# A minibinder against a response regulator receiver protein

The target is a response regulator receiver protein from Desulfovibrionaceae.

Target sequence: MHILTVTSRPAAFTEFLAALAEDGVETALAQTAGAALDRVKNEPPTLVLVDQGLADAEAFGLVARLMRTNAAVHTAVVSDLSPEDFHEAGEGLGILAAIPPHPSATDARALLGTLRLLGC

Starting binder: VSMTPEERESLERLLREAERLRRRGAPRPALRIYAARLRDFLPSEPDPDDREHIRRAIDQLERR

Predicted starting complex, target first:
Amino acid sequence: MHILTVTSRPAAFTEFLAALAEDGVETALAQTAGAALDRVKNEPPTLVLVDQGLADAEAFGLVARLMRTNAAVHTAVVSDLSPEDFHEAGEGLGILAAIPPHPSATDARALLGTLRLLGC
Amino acid sequence: VSMTPEERESLERLLREAERLRRRGAPRPALRIYAARLRDFLPSEPDPDDREHIRRAIDQLERR
């Protein structure tokens, strides 16, 4: 299982990524949307976690581009939107989860639980 | 106008994965994720027979 995290602030994900690695998940980082799209084309991960604040794309816009690149790759989006606003913003994109801006080990385990239900 | 070869490969991967999950009896929320992605492709498919194929795949995912 491979998870690519796309963020310009990797330090916010230290606890989250450590928890994934403890469960045997291979993790990678990309700091731009362009780098993420290239990685998906060459080495498709199981899931791409998309943070806010990327210099070269809006988060939901990157999810749409990822779907057109490989719609079988799952996505999650870092967001502090209410569940209702998140649902409206991500409608039609088939996003697996919203991840809080300072995600914990518990958030990592919840994401893995969702991926396991999909047969990952 | 029409899908690029990359987008068409993406759609084909999605159709294969959706069918695999459906046959495995994946939970209804999981199937709906794939149905949503397939719906996003529908406006991009110009061929009526291929649009109907996608529509049938969506219907099968949502019937559970």

All structures and all effects of sequence changes described here were computed, not measured.

## Helix 2 and the target's Met67, Ala71 and His74

Swapping in F41Y gave a weaker predicted binder. Phe41, on binder helix 2, had packed against the target's Arg68 and Ala71. Tyrosine kept the Arg68 contact and hydrogen-bonded to the target's Met67 backbone, but left Ala71, while binder Ser10 lost its bond to the target's Asn70. The new polar contact apparently did not repay those losses, and the starting design remained the baseline.

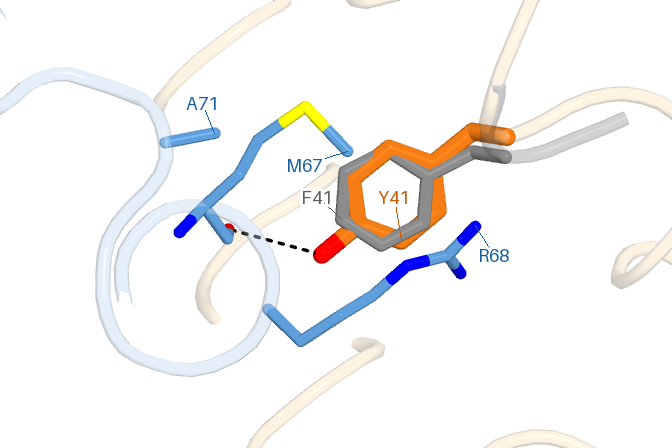
F41Y near the target's Met67, Arg68 and Ala71, with the old side chain gray, the new one orange and target residues blue. Throughout, dashed lines are the polar contacts of just the one model drawn; some don't hold up in repeat predictions, and the text doesn't count them.

Against that baseline, A30K/R37I sharply lowered predicted affinity and left no reliable pose. On helix 2, Ala30 had rested on the target's Leu118, while Arg37 had packed on its Met67 and hydrogen-bonded to His74 and the backbones of Ala71 and Gly94. Isoleucine's side chain cannot make such bonds, and lysine brings charge to a nonpolar contact, so either edit could have been responsible.

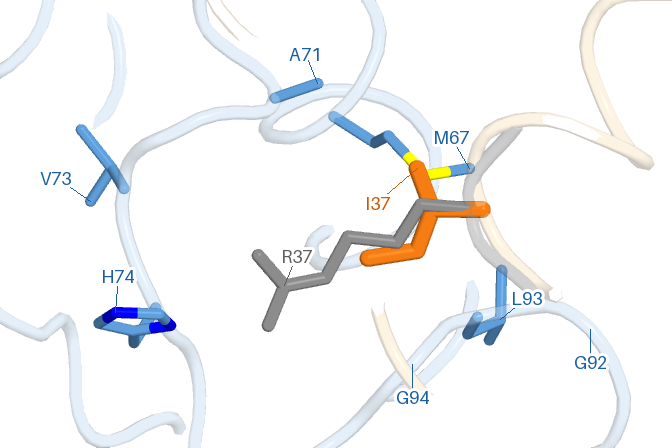
R37I laid onto the earlier pose, near the target's Met67, Ala71, His74 and Gly94.

The R37F variant lost much of its predicted affinity and could not be placed with confidence. Phenylalanine offers bulk but no polar group, which suggests that binder position 37 needed a hydrogen-bonding side chain.

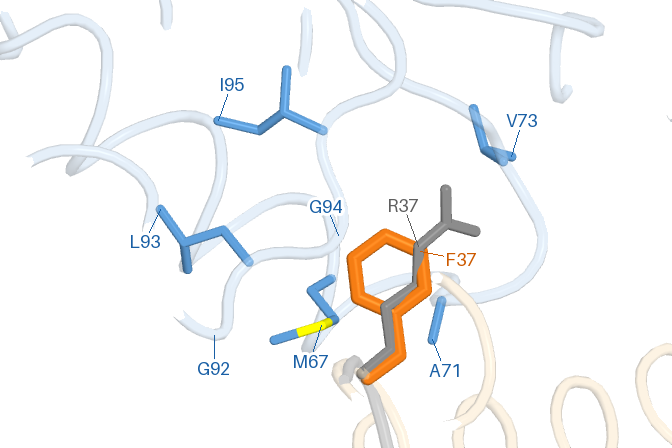
R37F laid onto the earlier pose, near the target's Met67, Ala71 and Gly94.

## Helix 1 and the target's Arg68 to Ala72

What S10M/E17R did to predicted binding was reduce it greatly, leaving the pose uncertain. On helix 1, Ser10 had hydrogen-bonded to the target backbone at Met67, Asn70 and Ala71 and packed against Arg68 and Thr69, while Glu17 had touched the target's Ala72. Methionine probably fitted poorly in serine's close, polar niche, though the charge reversal at 17 may also have mattered.

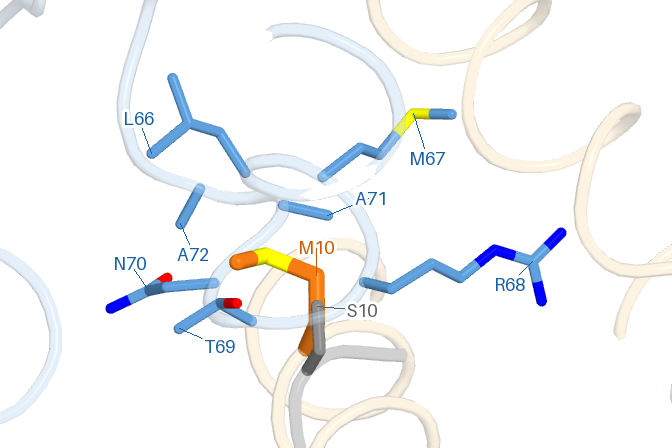
S10M laid onto the earlier pose, beside target residues Leu66 through Ala72.

Swapping in E7D/E17H produced a far weaker predicted binder with no dependable pose. Glu7, on binder helix 1, had lain against the target's Arg68, and aspartate carries the same charge with less reach. Since the residue facing the target's Ala72 also changed, this variant could not separate the two effects.

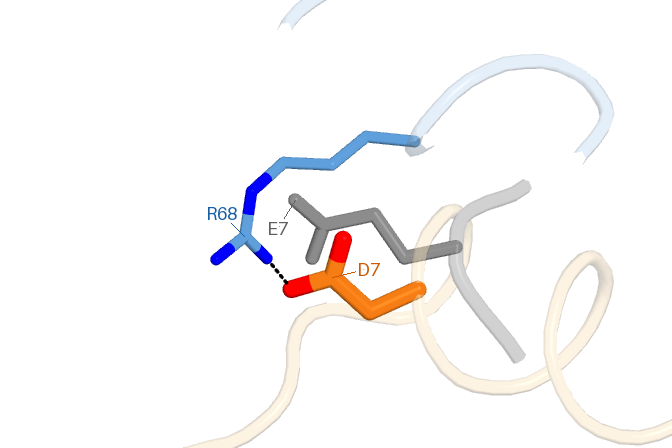
E7D beside the target's Arg68.

Relative to the baseline, S10H lowered predicted affinity steeply, and no convincing pose emerged. Histidine can form hydrogen bonds, so polarity alone seemed insufficient. Like methionine, it was probably too large to sit where serine had met the target backbone.

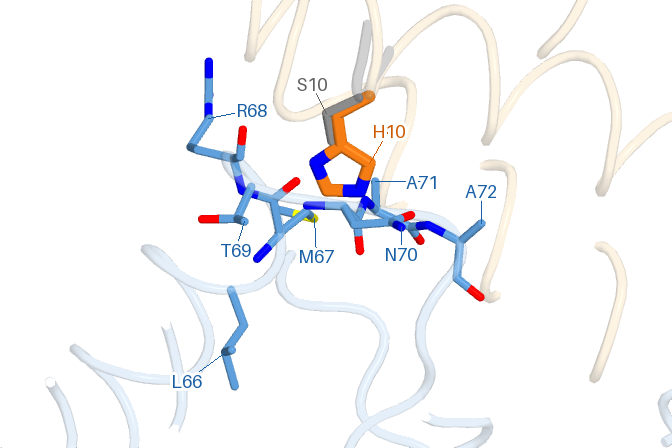
S10H laid onto the earlier pose, beside target residues Leu66 through Ala72.

## Helix 2 and the target's Glu91 to Gly94 loop

The A36Y variant kept about the same predicted affinity and was not carried forward. Ala36, on binder helix 2, had only grazed the target's Gly92 and Gly94, and the much larger tyrosine did no more. The position appeared to have room but little to grip.

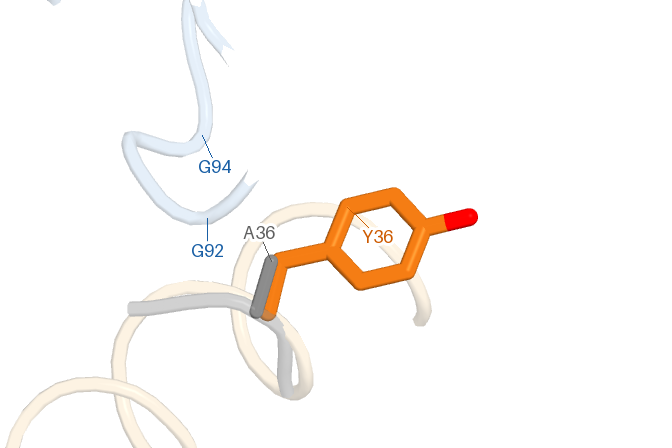
A36Y near the target's Gly92 and Gly94.

The effect of P43R on predicted binding was to improve it, and this variant became the baseline. Pro43, late in binder helix 2, had made no consistent target contact, and arginine just brushed the target's Glu91. Meanwhile, binder Asp40 lost its packing on the target's Met67 and its backbone bond to Arg68, and binder Phe41 left Arg68. These contacts hardly explain the gain, but charge attraction to Glu91 or removing a proline from the helix may have helped.

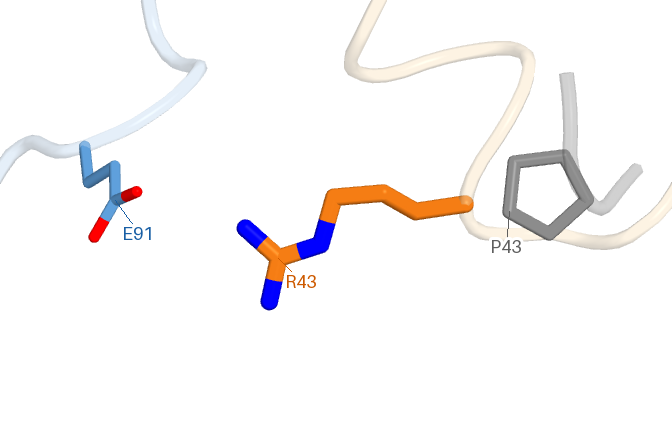
P43R near the target's Glu91.

Swapping in R13A/R37Y made the binder much weaker in the prediction. Arg13, on helix 1, had packed on the target's Asn70, whereas alanine only skimmed Asn70 and Ala72. Tyr37 retained a hydrogen bond to the target's His74 and packed on His74 and Gly94, but gave up arginine's backbone bonds and Met67 contact. Nearby, binder Asp40 gained a bond to the target's Gly94 backbone, and Ile33 shifted from Gly94 to Leu118. Both edits removed contacts, so neither could take the blame alone.

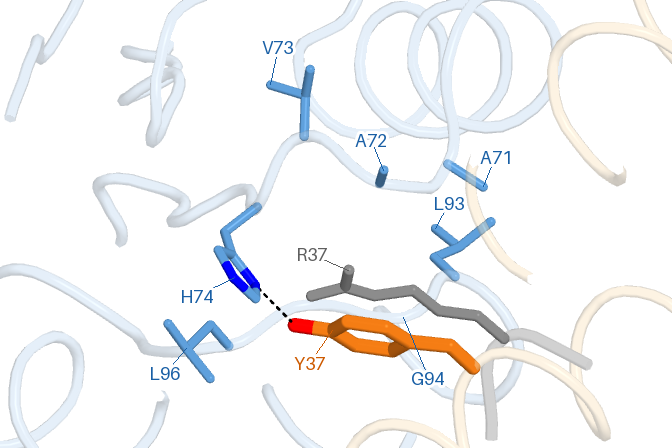
R37Y among the target's Ala71, His74, Gly94 and Leu96.

## The ends of the interface, at the target's Arg68 and Leu118

Compared with the baseline, E6D/A30S lowered predicted affinity. On helix 1, Asp6 preserved Glu6's salt bridge to the target's Lys41 but no longer packed on Thr69. On helix 2, Ser30 made only glancing contact with the target's Leu117 and Leu118, where alanine had packed on Leu118. Either loss of packing might have accounted for the decline.

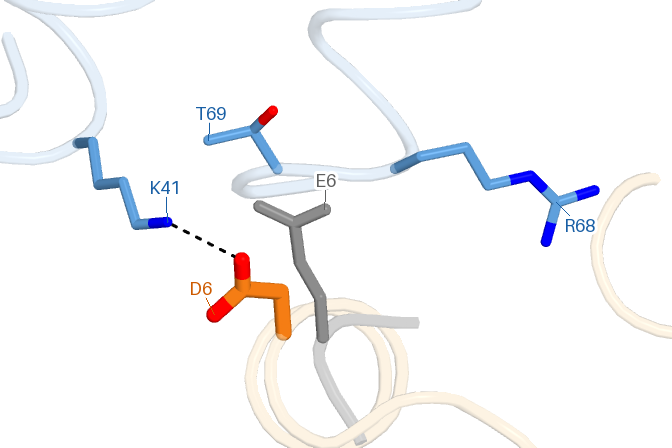
E6D near the target's Lys41, Arg68 and Thr69.

The E7D variant suffered a large loss of predicted affinity and had no trustworthy pose. Shortening this acid was thus damaging even without an edit at binder position 17, probably because glutamate's length was needed to lie against the target's Arg68.

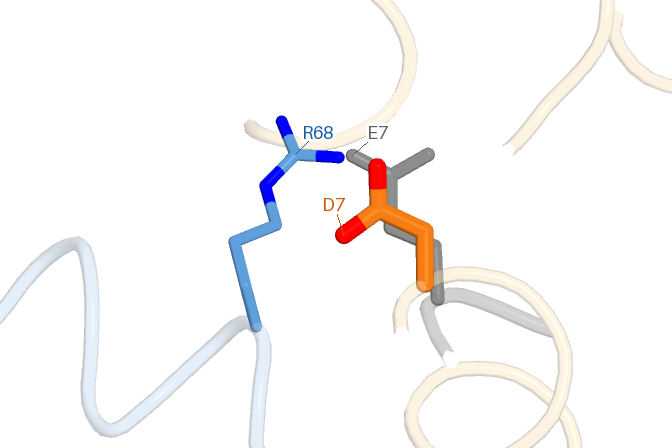
E7D beside the target's Arg68.

What L21R did to predicted binding was essentially nothing, so it was not kept. In this baseline, Leu21 on binder helix 1 had packed on the target's Leu118. Arginine instead hydrogen-bonded to the target's Gly119 backbone and touched Cys120. Binder Ile33 picked up Leu118, and Arg37 gained a bond to the target's Val73 backbone, while Tyr34 lost its bond to His74. The exchanges seemed to cancel out.

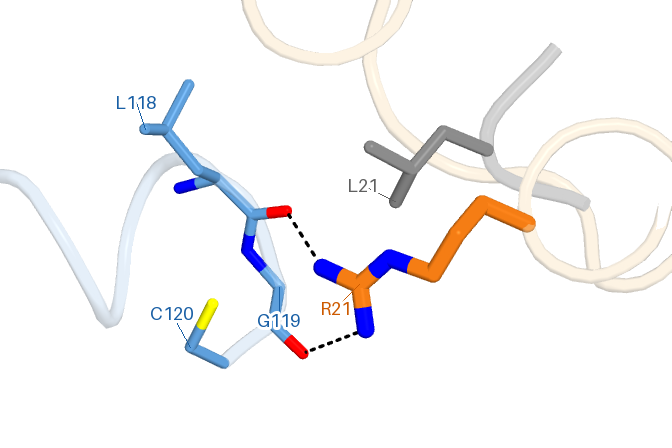
L21R near the target's Leu118, Gly119 and Cys120.

Swapping in E7Q left a far weaker predicted binder. Glutamine made only faint contact with the target's Arg68, and binder Asp40 traded the target's Gly92 for Met67. Glutamine has glutamate's length without its charge, and aspartate has the charge without the length, so position 7 appeared to need both.

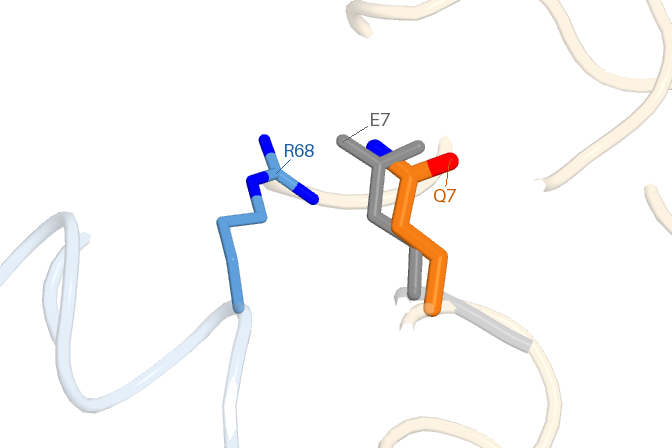
E7Q beside the target's Arg68.

Set against the baseline, A30G kept predicted affinity about level and was not adopted. Glycine scarcely reached the target's Leu118, and binder Leu21 lost that contact too. Alanine's packing therefore seemed dispensable, which casts suspicion on E6D in the earlier pair, although serine could have carried its own cost beside the leucines.

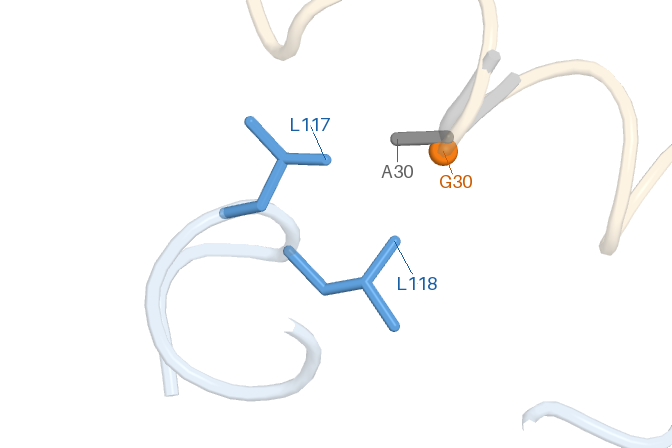
A30G near the target's Leu117 and Leu118.

## The end of helix 2 and the target's Met67 to His74

The R37Y/S44L variant gained predicted affinity and became the baseline. Tyr37 again replaced arginine's wider network with a hydrogen bond to the target's His74 and packing on His74 and Gly94. Ser44, on helix 2, had no stable contact in the previous baseline, whereas leucine packed on the target's Met67, a suitably nonpolar partner. Binder Glu7 also gained a salt bridge to the target's Arg68, Ala30 reached Leu117, and Ile33 moved from Gly94 to Leu118.

Neither edit was tried alone. Because R37Y appeared in both a gain and a large loss, its companions evidently mattered: Leu44 may have made up for arginine's lost Met67 contact, and removing Arg13 may have been costly.

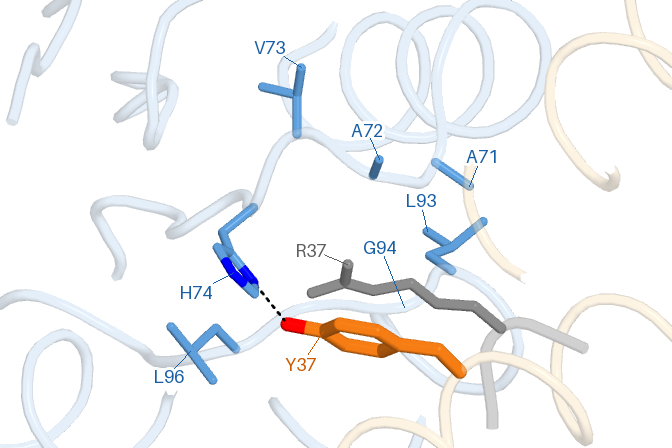
R37Y among the target's Ala71, His74, Gly94 and Leu96.

The effect of E45V was to improve predicted binding, and it joined the baseline. Neither glutamate nor valine, in the binder loop after helix 2, made lasting contact with the target. The contacts do not explain this gain, though a change in loop shape or overall charge is possible.

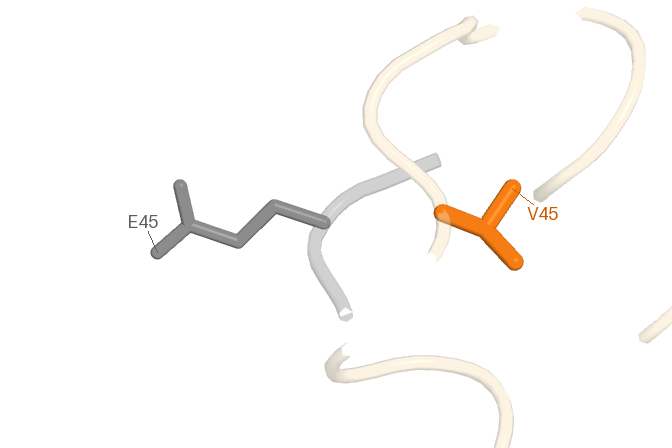
E45V, with no target residue close enough to be drawn.

Swapping in L14F gave a much weaker predicted binder whose pose was unresolved. Leu14, on helix 1, had packed against the target's Ala71. Phenylalanine is also hydrophobic, so its larger, rigid ring was the likely difficulty.

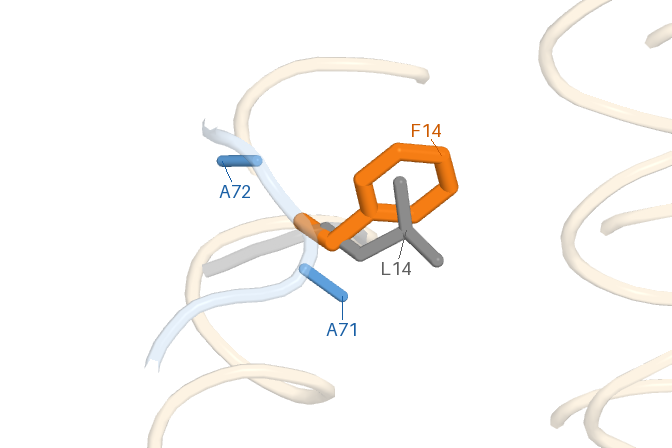
L14F laid onto the earlier pose, near the target's Ala71 and Ala72.

## The design and its interface

The best design carried R37Y/P43R/S44L/E45V. It was predicted to bind far better than the starting binder, with a confidently modelled interface.

Final binder: VSMTPEERESLERLLREAERLRRRGAPRPALRIYAAYLRDFLRLVPDPDDREHIRRAIDQLERR

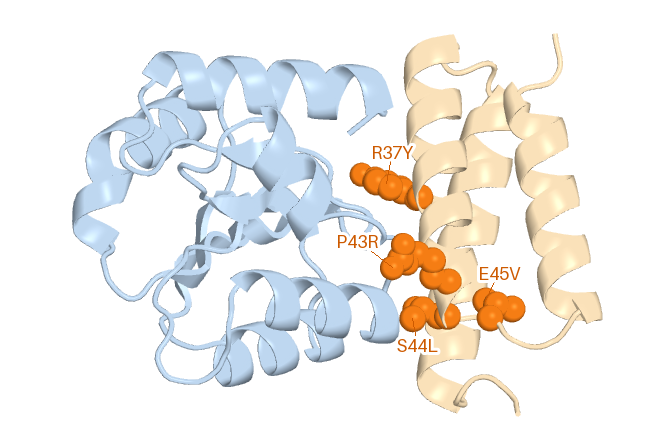
The final complex, with the target pale blue, the binder pale orange and side chains that differ from the start shown as orange spheres.

On binder helix 1, the predictions favor a long acid at 7 against the target's Arg68, a small hydrogen-bonding serine at 10 against the Met67 and Ala71 backbone, and leucine at 14 on Ala71. Glu6 on the target's Thr69 and Arg13 on its Asn70 seem worth keeping, though they were changed only in pairs.

On helix 2, they favor a side chain at 37 that can hydrogen-bond to the target's His74: arginine, or tyrosine when accompanied by Leu44. Nonpolar Phe41 and Leu44 covered the target's Met67, and arginine at 43, near the Glu91–Gly92 loop, was preferred to proline, as was valine to glutamate at loop position 45. Binder Ile33 on the target's Leu96 and Leu118, Tyr34 on His74 and Asp40 on Gly94 also carried the interface but were never edited. Binder positions 21, 30 and 36 each tolerated an edit without benefit.

The predictions argue against shortening or neutralizing binder Glu7, adding bulk at 10 or 14, placing a purely nonpolar side chain at 37, and adding a hydroxyl to Phe41.